The target is an SDR family NAD(P)-dependent oxidoreductase from Pseudomonadota: MGKRCAIFGASGGIGSALVRSLAGRGDVDRVYAAARKPGAEGDDRIRPVPMDLGDEASIADAAADMAADGPLDLVIVASGLLQREPDVAPEKSWRAIDAAAMAEVFRVNTIGPALVGKHVLEHLNTGGRPVFAAISARVGSVEDNRLGGWHSYRASKAALNQIMRNFAIELGRRNKAAIAVSLHPGTVDTSLSEPFQSGVPEGKLFTPDYSAQCLLSVIDGLEAKDNGGFFAWDGKPIPF

The starting design is a 74-residue minibinder: GDDDEDLEFFEEEFENEEALALAVDELNILAGDMPDEEEFKELIEELREAKTAKERAKIYLELWDAYRNAVGNY

Predicted complex (target, then binder):
Amino acid sequence: MGKRCAIFGASGGIGSALVRSLAGRGDVDRVYAAARKPGAEGDDRIRPVPMDLGDEASIADAAADMAADGPLDLVIVASGLLQREPDVAPEKSWRAIDAAAMAEVFRVNTIGPALVGKHVLEHLNTGGRPVFAAISARVGSVEDNRLGGWHSYRASKAALNQIMRNFAIELGRRNKAAIAVSLHPGTVDTSLSEPFQSGVPEGKLFTPDYSAQCLLSVIDGLEAKDNGGFFAWDGKPIPF
Amino acid sequence: GDDDEDLEFFEEEFENEEALALAVDELNILAGDMPDEEEFKELIEELREAKTAKERAKIYLELWDAYRNAVGNY
């Protein structure tokens, strides 16, 4: 009777926090933690599932493995790439655009989540209120963009938002219970694991655990009218 | 290095008062995401009040670095 949840990108900061938070809930029976190296067991409800977003066959295999036990109630794609030494960095101006770096950002931020949806959406529960969510970004909003820059990242998250809208429209015809949404997790600073809070208001400490709790609260409050939306961690809508 | 090229680019951009106003607008939207929001807003105000394009570019790039460092990877 409890929810069956899947986190793609479960080894990342937000992904691992989502797994921990879900596993601690009384209304959750299973959390599939999908990642390249999904980590050690420690809770019987957490099931590690090897999967590489750059390898579609591994995504298909993971989806089939998860679905073998029953339909999924929550799927979150928690992957994201802003920067990676030595060859991926957010662009300060158009002069910094590099085609190979841009392709890699799209591969992680756009194509990976699209392929997860391709293999997972048919396995969403047809009762209750299943949710397919992808971690997007506020800076992916075209309407709010005044600053420019970050060409690859902004574009990849805008493209993700469009794909999520398509999934929502298709689900509206094929599985009326289901909701597909894009979510902005806020700024998450993994360096704040140290005991430092001087000068920072307590409501602004964006740990991975806090972000995950906020995102799950948003998800818990979703209704059918929210299908295809784009929301921040605080529940407020973000314009496309 | 590459910082000199970025500074020259934004120095040219911020000769335009409308470009400055647009940058300030989005930075204020982004400020709500920052853990050190009040310090970030103080720097935005310094940007808005800066008198030269060179000073505008320097402050803008400082704001850019602060937000980039806060976002991280997911």
């Amino acid at each position: 009777m409890g929810k069956r949840c899947a986190i793609f990108g479960a080894s990342g900061g937000i992904g691992s926090a989502l797994v921990r938070s879900l596993a601690g809930r009384g209304d959750v029976d299973r959390v599939y933690a999908a990642a390249r190296k999904p980590g050690a067991e420690g809770d019987d409800r957490i099931r590690p599932v090897p999967m590489d977003l750059g390898d579609e066959a591994s995504i298909a295999d993971a989806a089939a493995d998860m679905a073998a036990d029953g339909p999924l109630d929550l799927v979150i794609v928690a992957s994201g790439l802003l920067q990676r030494e030595p060859d991926v960095a957010p662009e300060k101006s158009w002069r910094a655009i590099d085609a190979a770096a841009m392709a890699e950002v799209f591969r992680v931020n756009t194509i990976g989540p699209a392929l997860v949806g391709k293999h997972v959406l048919e396995h969403l529960n047809t009762g209750g209120r299943p949710v397919f969510a992808a971690i997007s970004a506020r800076v992916g909003s075209v309407e709010d963009n005044r600053l420019g820059g970050w060409h690859s990242y902004r574009a990849s998250k805008a493209a993700l938002n469009q794909i999520m809208r398509n999934f929502a429209i298709e689900l509206g015809r094929r599985n009326k219970a289901a909701i597909a949404v894009s979510l902005h997790p806020g700024t998450v600073d993994t360096s704040l694991s140290e005991p430092f809070q001087s000068g920072v208001p307590e409501g602004k400490l964006f740990t991975p655990d806090y972000s995950a709790q906020c995102l799950l609260s948003v998800i818990d409050g979703l209704e059918a009218k929210d299908n295809g939306g784009f929301f921040a961690w605080d529940g407020k809508p973000i314009p496309f | 290095g590459d910082d000199d090229e970025d500074l020259e680019f934004f120095e040219e951009e911020f000769e335009n008062e409308e470009a400055l106003a647009l940058a300030v607008d989005e930075l204020n939207i982004l400020a709500g995401d920052m853990p050190d929001e009040e310090e970030f807003k103080e720097l935005i105000e310094e940007l808005r009040e800066a008198k030269t394009a060179k000073e505008r570019a320097k402050i803008y790039l400082e704001l850019w670095d602060a937000y980039r460092n806060a976002v991280g990877n997911y």

The site includes a basic stretch of the target at K92 and R95, a loop from D144 to W150, a polar patch around R138 and H184, and a pocket near G13 and I14. The binder meets it with helices 1, 2 and 4 and its tail. All structures and binding outcomes here are computed, not measured. Each mutant is built on, and compared with, the best design so far, called the working design.

What does F9Y+E26K do to the starting design?

Prediction: Affinity decreases, and the substitutions are dropped. The mutant has no reliable pose. In helix 1, F9 had rested on target S93, W94 and R95. In helix 2, E26 had formed a salt bridge with target R154 and hydrogen bonds to the backbone of target R146 and L147. Lysine suits neither role, making it the likelier cause, though F9Y may contribute.

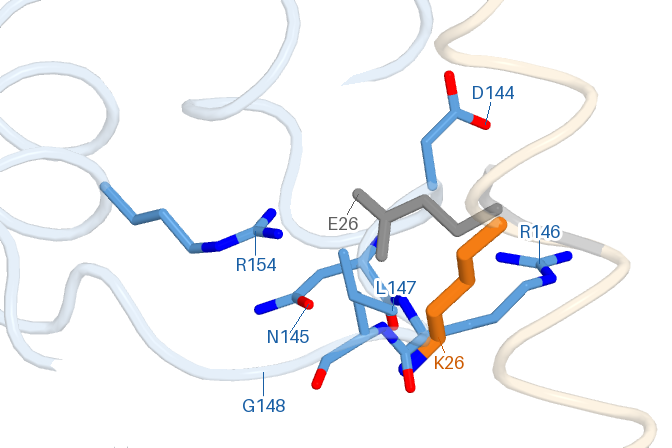
E26K overlaid on the earlier pose near target R146, L147 and R154, with the old side chain gray, the new one orange and target residues blue. Throughout, dashed lines are the polar contacts of just the one model drawn; only those that persist from model to model count as bonds in the text.

How does G32Q+W64M fare?

Prediction: Affinity increases, making this the working design. In helix 2, Q32 packs against target R138, replacing glycine's backbone hydrogen bond to target K204. In helix 4, M64 keeps tryptophan's contact with target W150 but leaves target P90 and K92. Glutamine favors a helix more than glycine does, and flexible methionine may fit more easily; either could account for the gain.

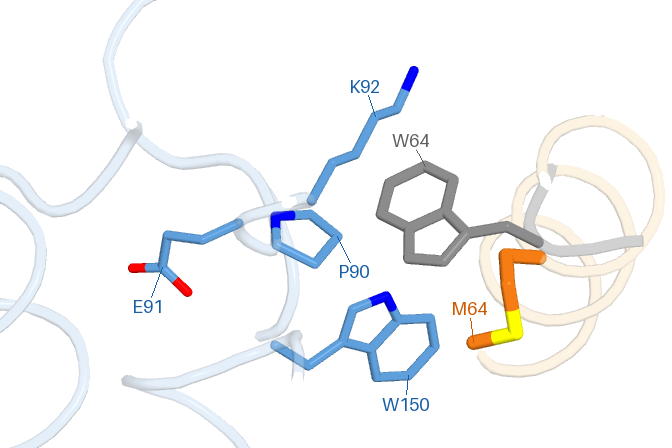
W64M beside target P90, K92 and W150.

What about D25E+R68W?

Prediction: Affinity rises, and both substitutions stay. Where D25 only grazed target R146 from helix 2, the longer E25 forms a salt bridge. In helix 4, W68 retains arginine's hydrogen bond to target Q83 and its packing on target P90 and W150, while adding target L82 and Y153. A broad ring plausibly suits these largely nonpolar neighbors.

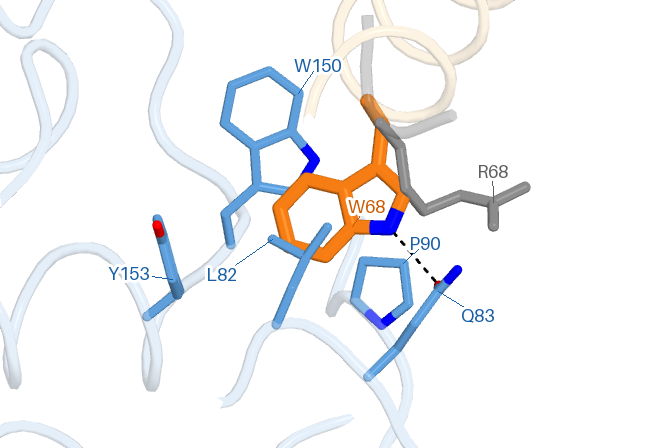
R68W among target L82, Q83, P90, W150 and Y153.

What happens with D6H+M64K?

Prediction: Affinity falls sharply, so the working design stands. H6 in helix 1 still touches target K92, and K64 still touches target W150, but the binder's L27 and Y60 lose contacts with target L147. Removing an acid and adding a lysine may both be costly near so basic a site.

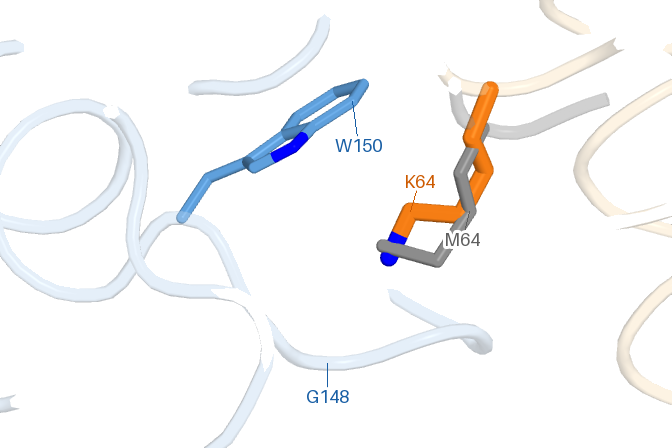
M64K near target G148 and W150.

And D65K on its own?

Prediction: There is a large decrease in affinity, and the mutant is set aside. D65 in helix 4 formed a salt bridge with target K92, whereas K65 finds no lasting partner. The binder's D3 and D6 pair with that lysine instead, apparently without making up for the charge reversal.

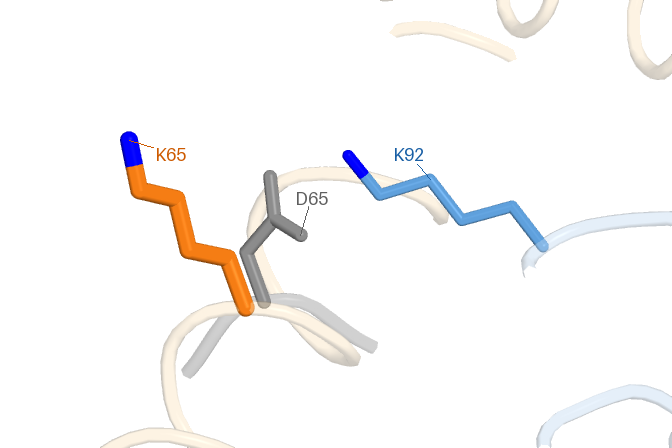
D65K and target K92.

How does the design respond to D33R?

Prediction: Affinity decreases, and D33 is retained. From helix 2, the aspartate formed a salt bridge with target R138 and hydrogen bonds with target H184 and T187. Arginine trades these for a salt bridge to target D144, and the binder shifts. The new pair seems a poor replacement for that network.

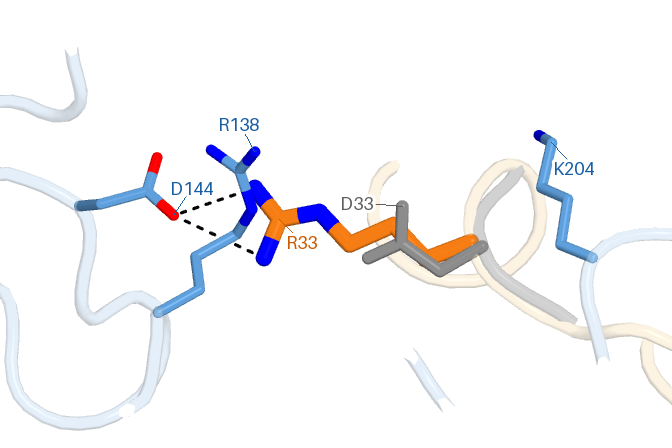
D33R with target R138, D144 and K204, the old binder overlaid on the new pose.

What comes of L22W+M34L?

Prediction: Affinity drops steeply, and neither substitution is kept. W22 in helix 2 lies against target R146, as leucine did. Loop residue 34 only brushes the target, at T187, K204 and F206 before and at T187 and L192 after. The binder's V71 loses target L82, but these small changes do not explain so large a drop.

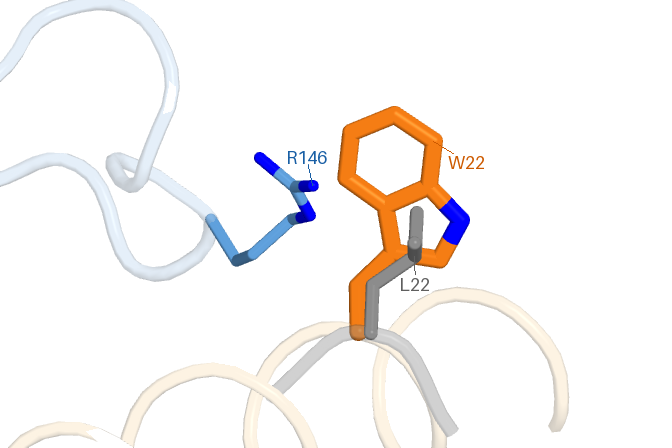
L22W next to target R146.

What does V71L do?

Prediction: Affinity increases, and L71 joins the working design. Both side chains pack on target L82 from the end of helix 4. With leucine, the binder's L61 also reaches target K92, and W68 packs on target Q83. Leucine's longer reach and greater helix preference may seat this helix better.

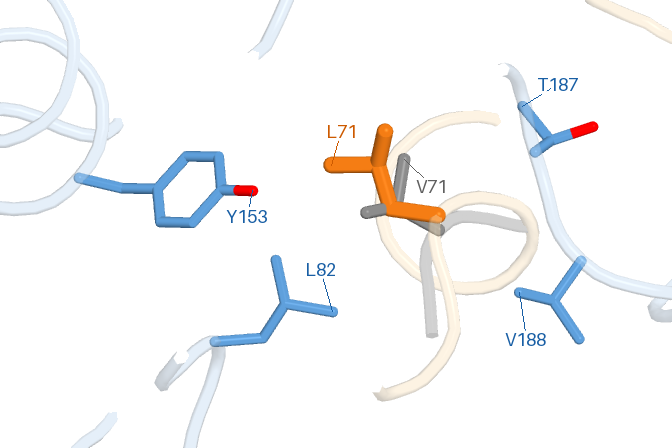
V71L among target L82, Y153, T187 and V188.

How about V24A+N73G?

Prediction: The pair raises affinity and is carried forward. Position 24 in helix 2 has no stable target contact in either form. In the tail, N73 barely reached target I14 and L82, while G73 makes a backbone hydrogen bond with target I14, though the binder's Y74 stops packing on target I14 and P185. Glycine may let the tail bend more freely, but V24A could share the credit.

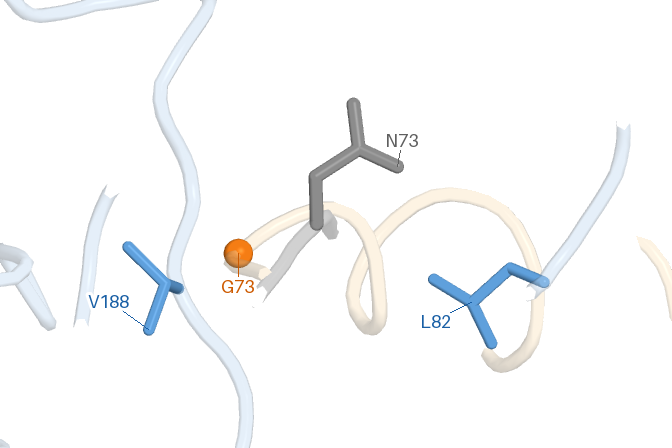
N73G near target L82 and V188.

What is the effect of E25R+E39Q?

Prediction: Affinity goes up, and both are adopted. R25 gives up the salt bridge and places a positive charge near target R146. Position 39 in helix 3 stays clear of the target, and the binder's Q32 gains a backbone hydrogen bond to target K204. The contacts leave the gain largely unexplained, but the salt bridge appears dispensable.

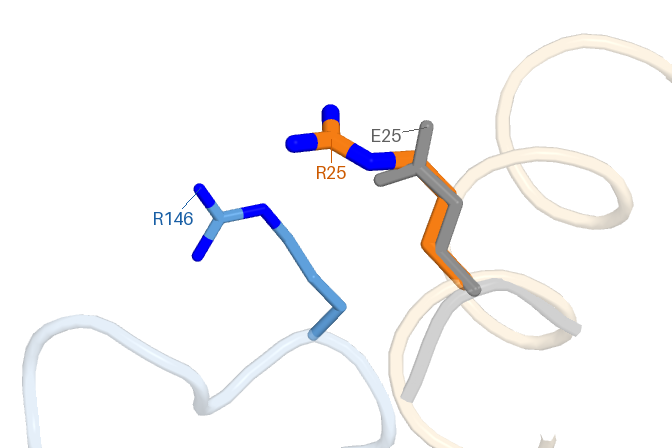
E25R beside target R146.

Where does L30M+D33T lead?

Prediction: Affinity decreases greatly, leaving the working design as it was. In helix 2, L30 packed on target R138 and W150; in the shifted pose, M30 meets target R146 and L147. T33 holds none of aspartate's partners, which by now include target W233. As with D33R, losing that network probably hurts, although L30M may add to the cost.

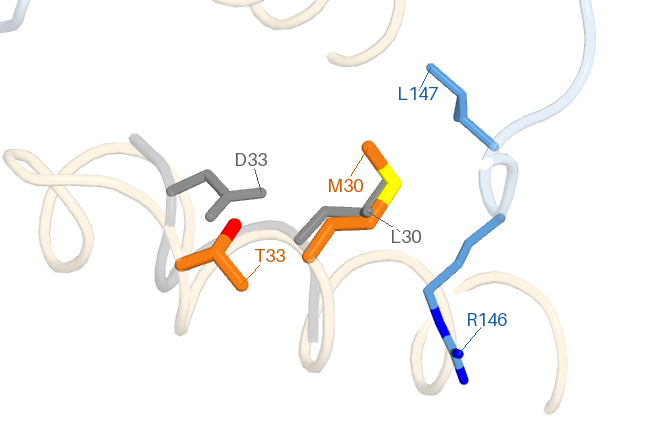
L30M+D33T with target R146 and L147, the old binder overlaid on the new pose.

What does Q32P+E42A bring?

Prediction: A large fall in affinity rules this mutant out. P32 keeps the backbone hydrogen bond to target K204 but loses glutamine's packing on target R138. The pose moves, and the binder's E5 and D6 let go of target R95. Position 42 in helix 3 has no steady contact either way, so suspicion falls on proline, which could distort helix 2 just before D33.

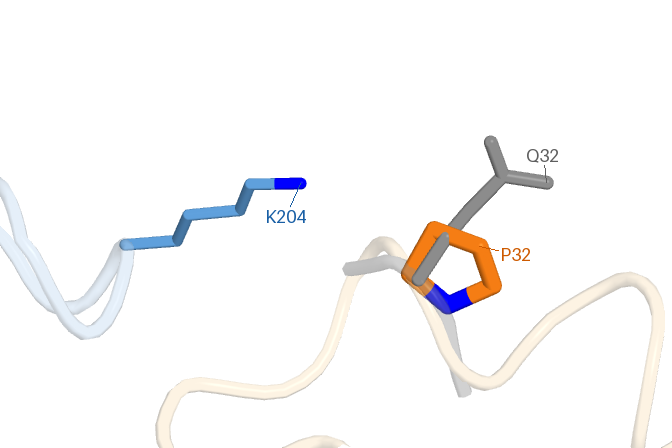
Q32P and target K204, the old binder overlaid on the new pose.

How does D36N+E42A compare?

Prediction: Affinity is lower, and the pair is not kept. In the loop after helix 2, D36 rested on target P201. N36 instead hydrogen-bonds to the backbone of target F196 and packs on target F196, G199 and V200, while A42 stays out of contact. The binder loses backbone hydrogen bonds from Q32 to target K204 and from L71 and G73 to target V188, which may offset those additions.

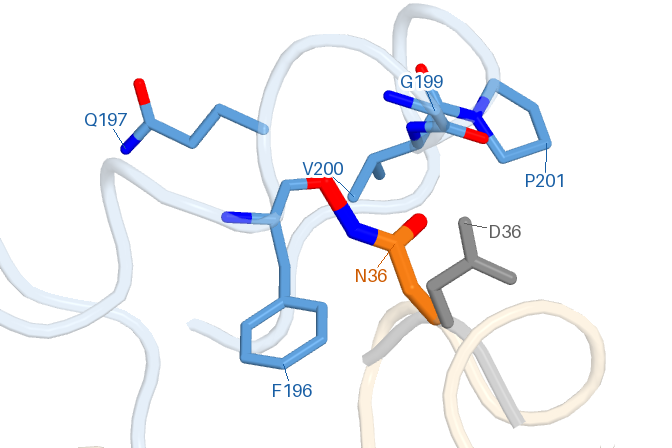
D36N near target F196, G199, V200 and P201.

What about E13S+D36N?

Prediction: Affinity is essentially unchanged, so the working design remains. The binder's position 13, in helix 1, has no lasting contact before or after. N36 now hydrogen-bonds to the backbone of target S198 and touches target V200. The binder's Q32 again loses target K204, while G73 gains backbone bonds to target G13 and I14, so gains and losses may cancel.

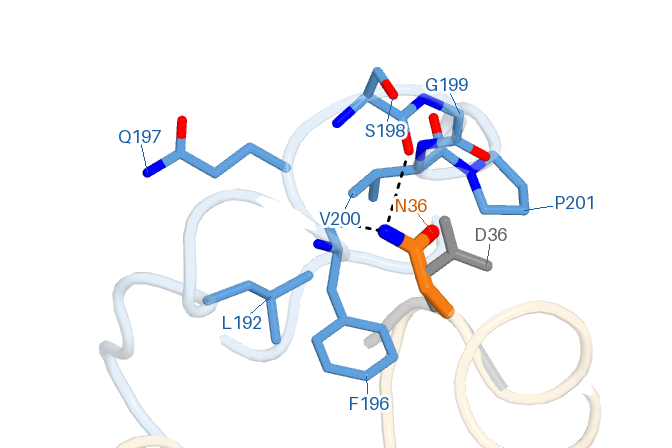
D36N near target S198, V200 and P201.

What happens with N69D+Y74Q?

Prediction: Affinity declines, and both substitutions are discarded. Position 69 in helix 4 makes no stable contact in either form. The terminal Y74 packed on target S79, G80, L82, I135 and Y153, and hydrogen-bonded to target G13, I14, Y153 and K157. Q74 merely skims the pocket, so losing the ring and its hydroxyl is the probable cause.

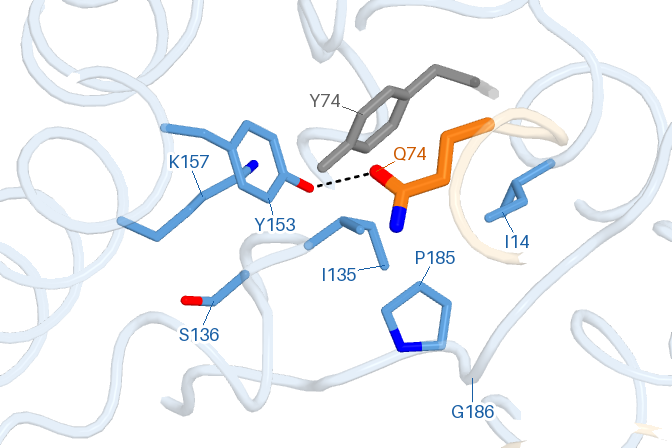
Y74Q among target I14, I135, Y153 and K157.

And D36N alone?

Prediction: Affinity decreases, and D36 stays. N36 leaves target P201 for target F196, and the backbone bonds from Q32 to target K204 and from L71 to target V188 disappear. All three N36 mutants lose the first of those bonds and none improves, suggesting that asparagine rearranges this loop without benefit. E42A seems to have mattered little, while E13S may have compensated.

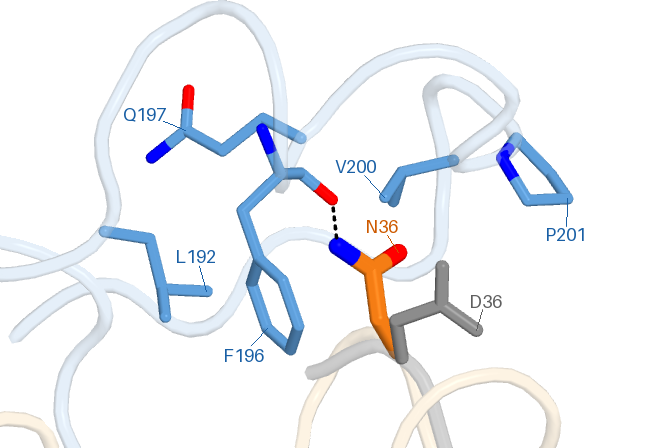
D36N near target F196, V200 and P201.

The best design overall carries V24A+D25R+G32Q+E39Q+W64M+R68W+V71L+N73G, and its predicted affinity is far higher than at the start, with a confidently modelled interface: GDDDEDLEFFEEEFENEEALALAARELNILAQDMPDEEQFKELIEELREAKTAKERAKIYLELMDAYWNALGGY

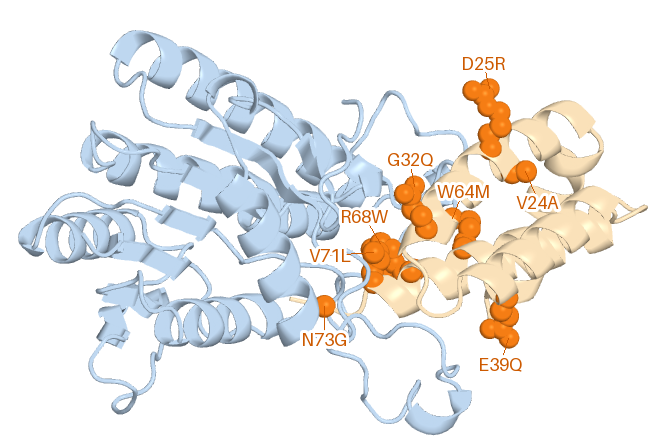
The final complex, with the target pale blue, the binder pale orange and the side chains that differ from the start as orange spheres.

For this target, the predictions favor acids in specific places on the binder: D33 at target R138 and H184, D65 at target K92, and probably E26 at target R154. Position 25 is more permissive, accepting arginine even beside target R146. Along helix 4 they favor nonpolar side chains, with M64 and W68 against target W150 and L71 against target L82. The tail does best with a flexible G73 and an aromatic Y74 in the pocket by target I135 and Y153. Of the adopted substitutions, only V71L was tested alone.

The predictions argue against positive charge at binder positions 33 and 65, and against asparagine at 36. On the weaker evidence of paired substitutions, also avoid lysine at 26 or 64, threonine at 33, proline at 32, glutamine at 74 and the combination L22W+M34L.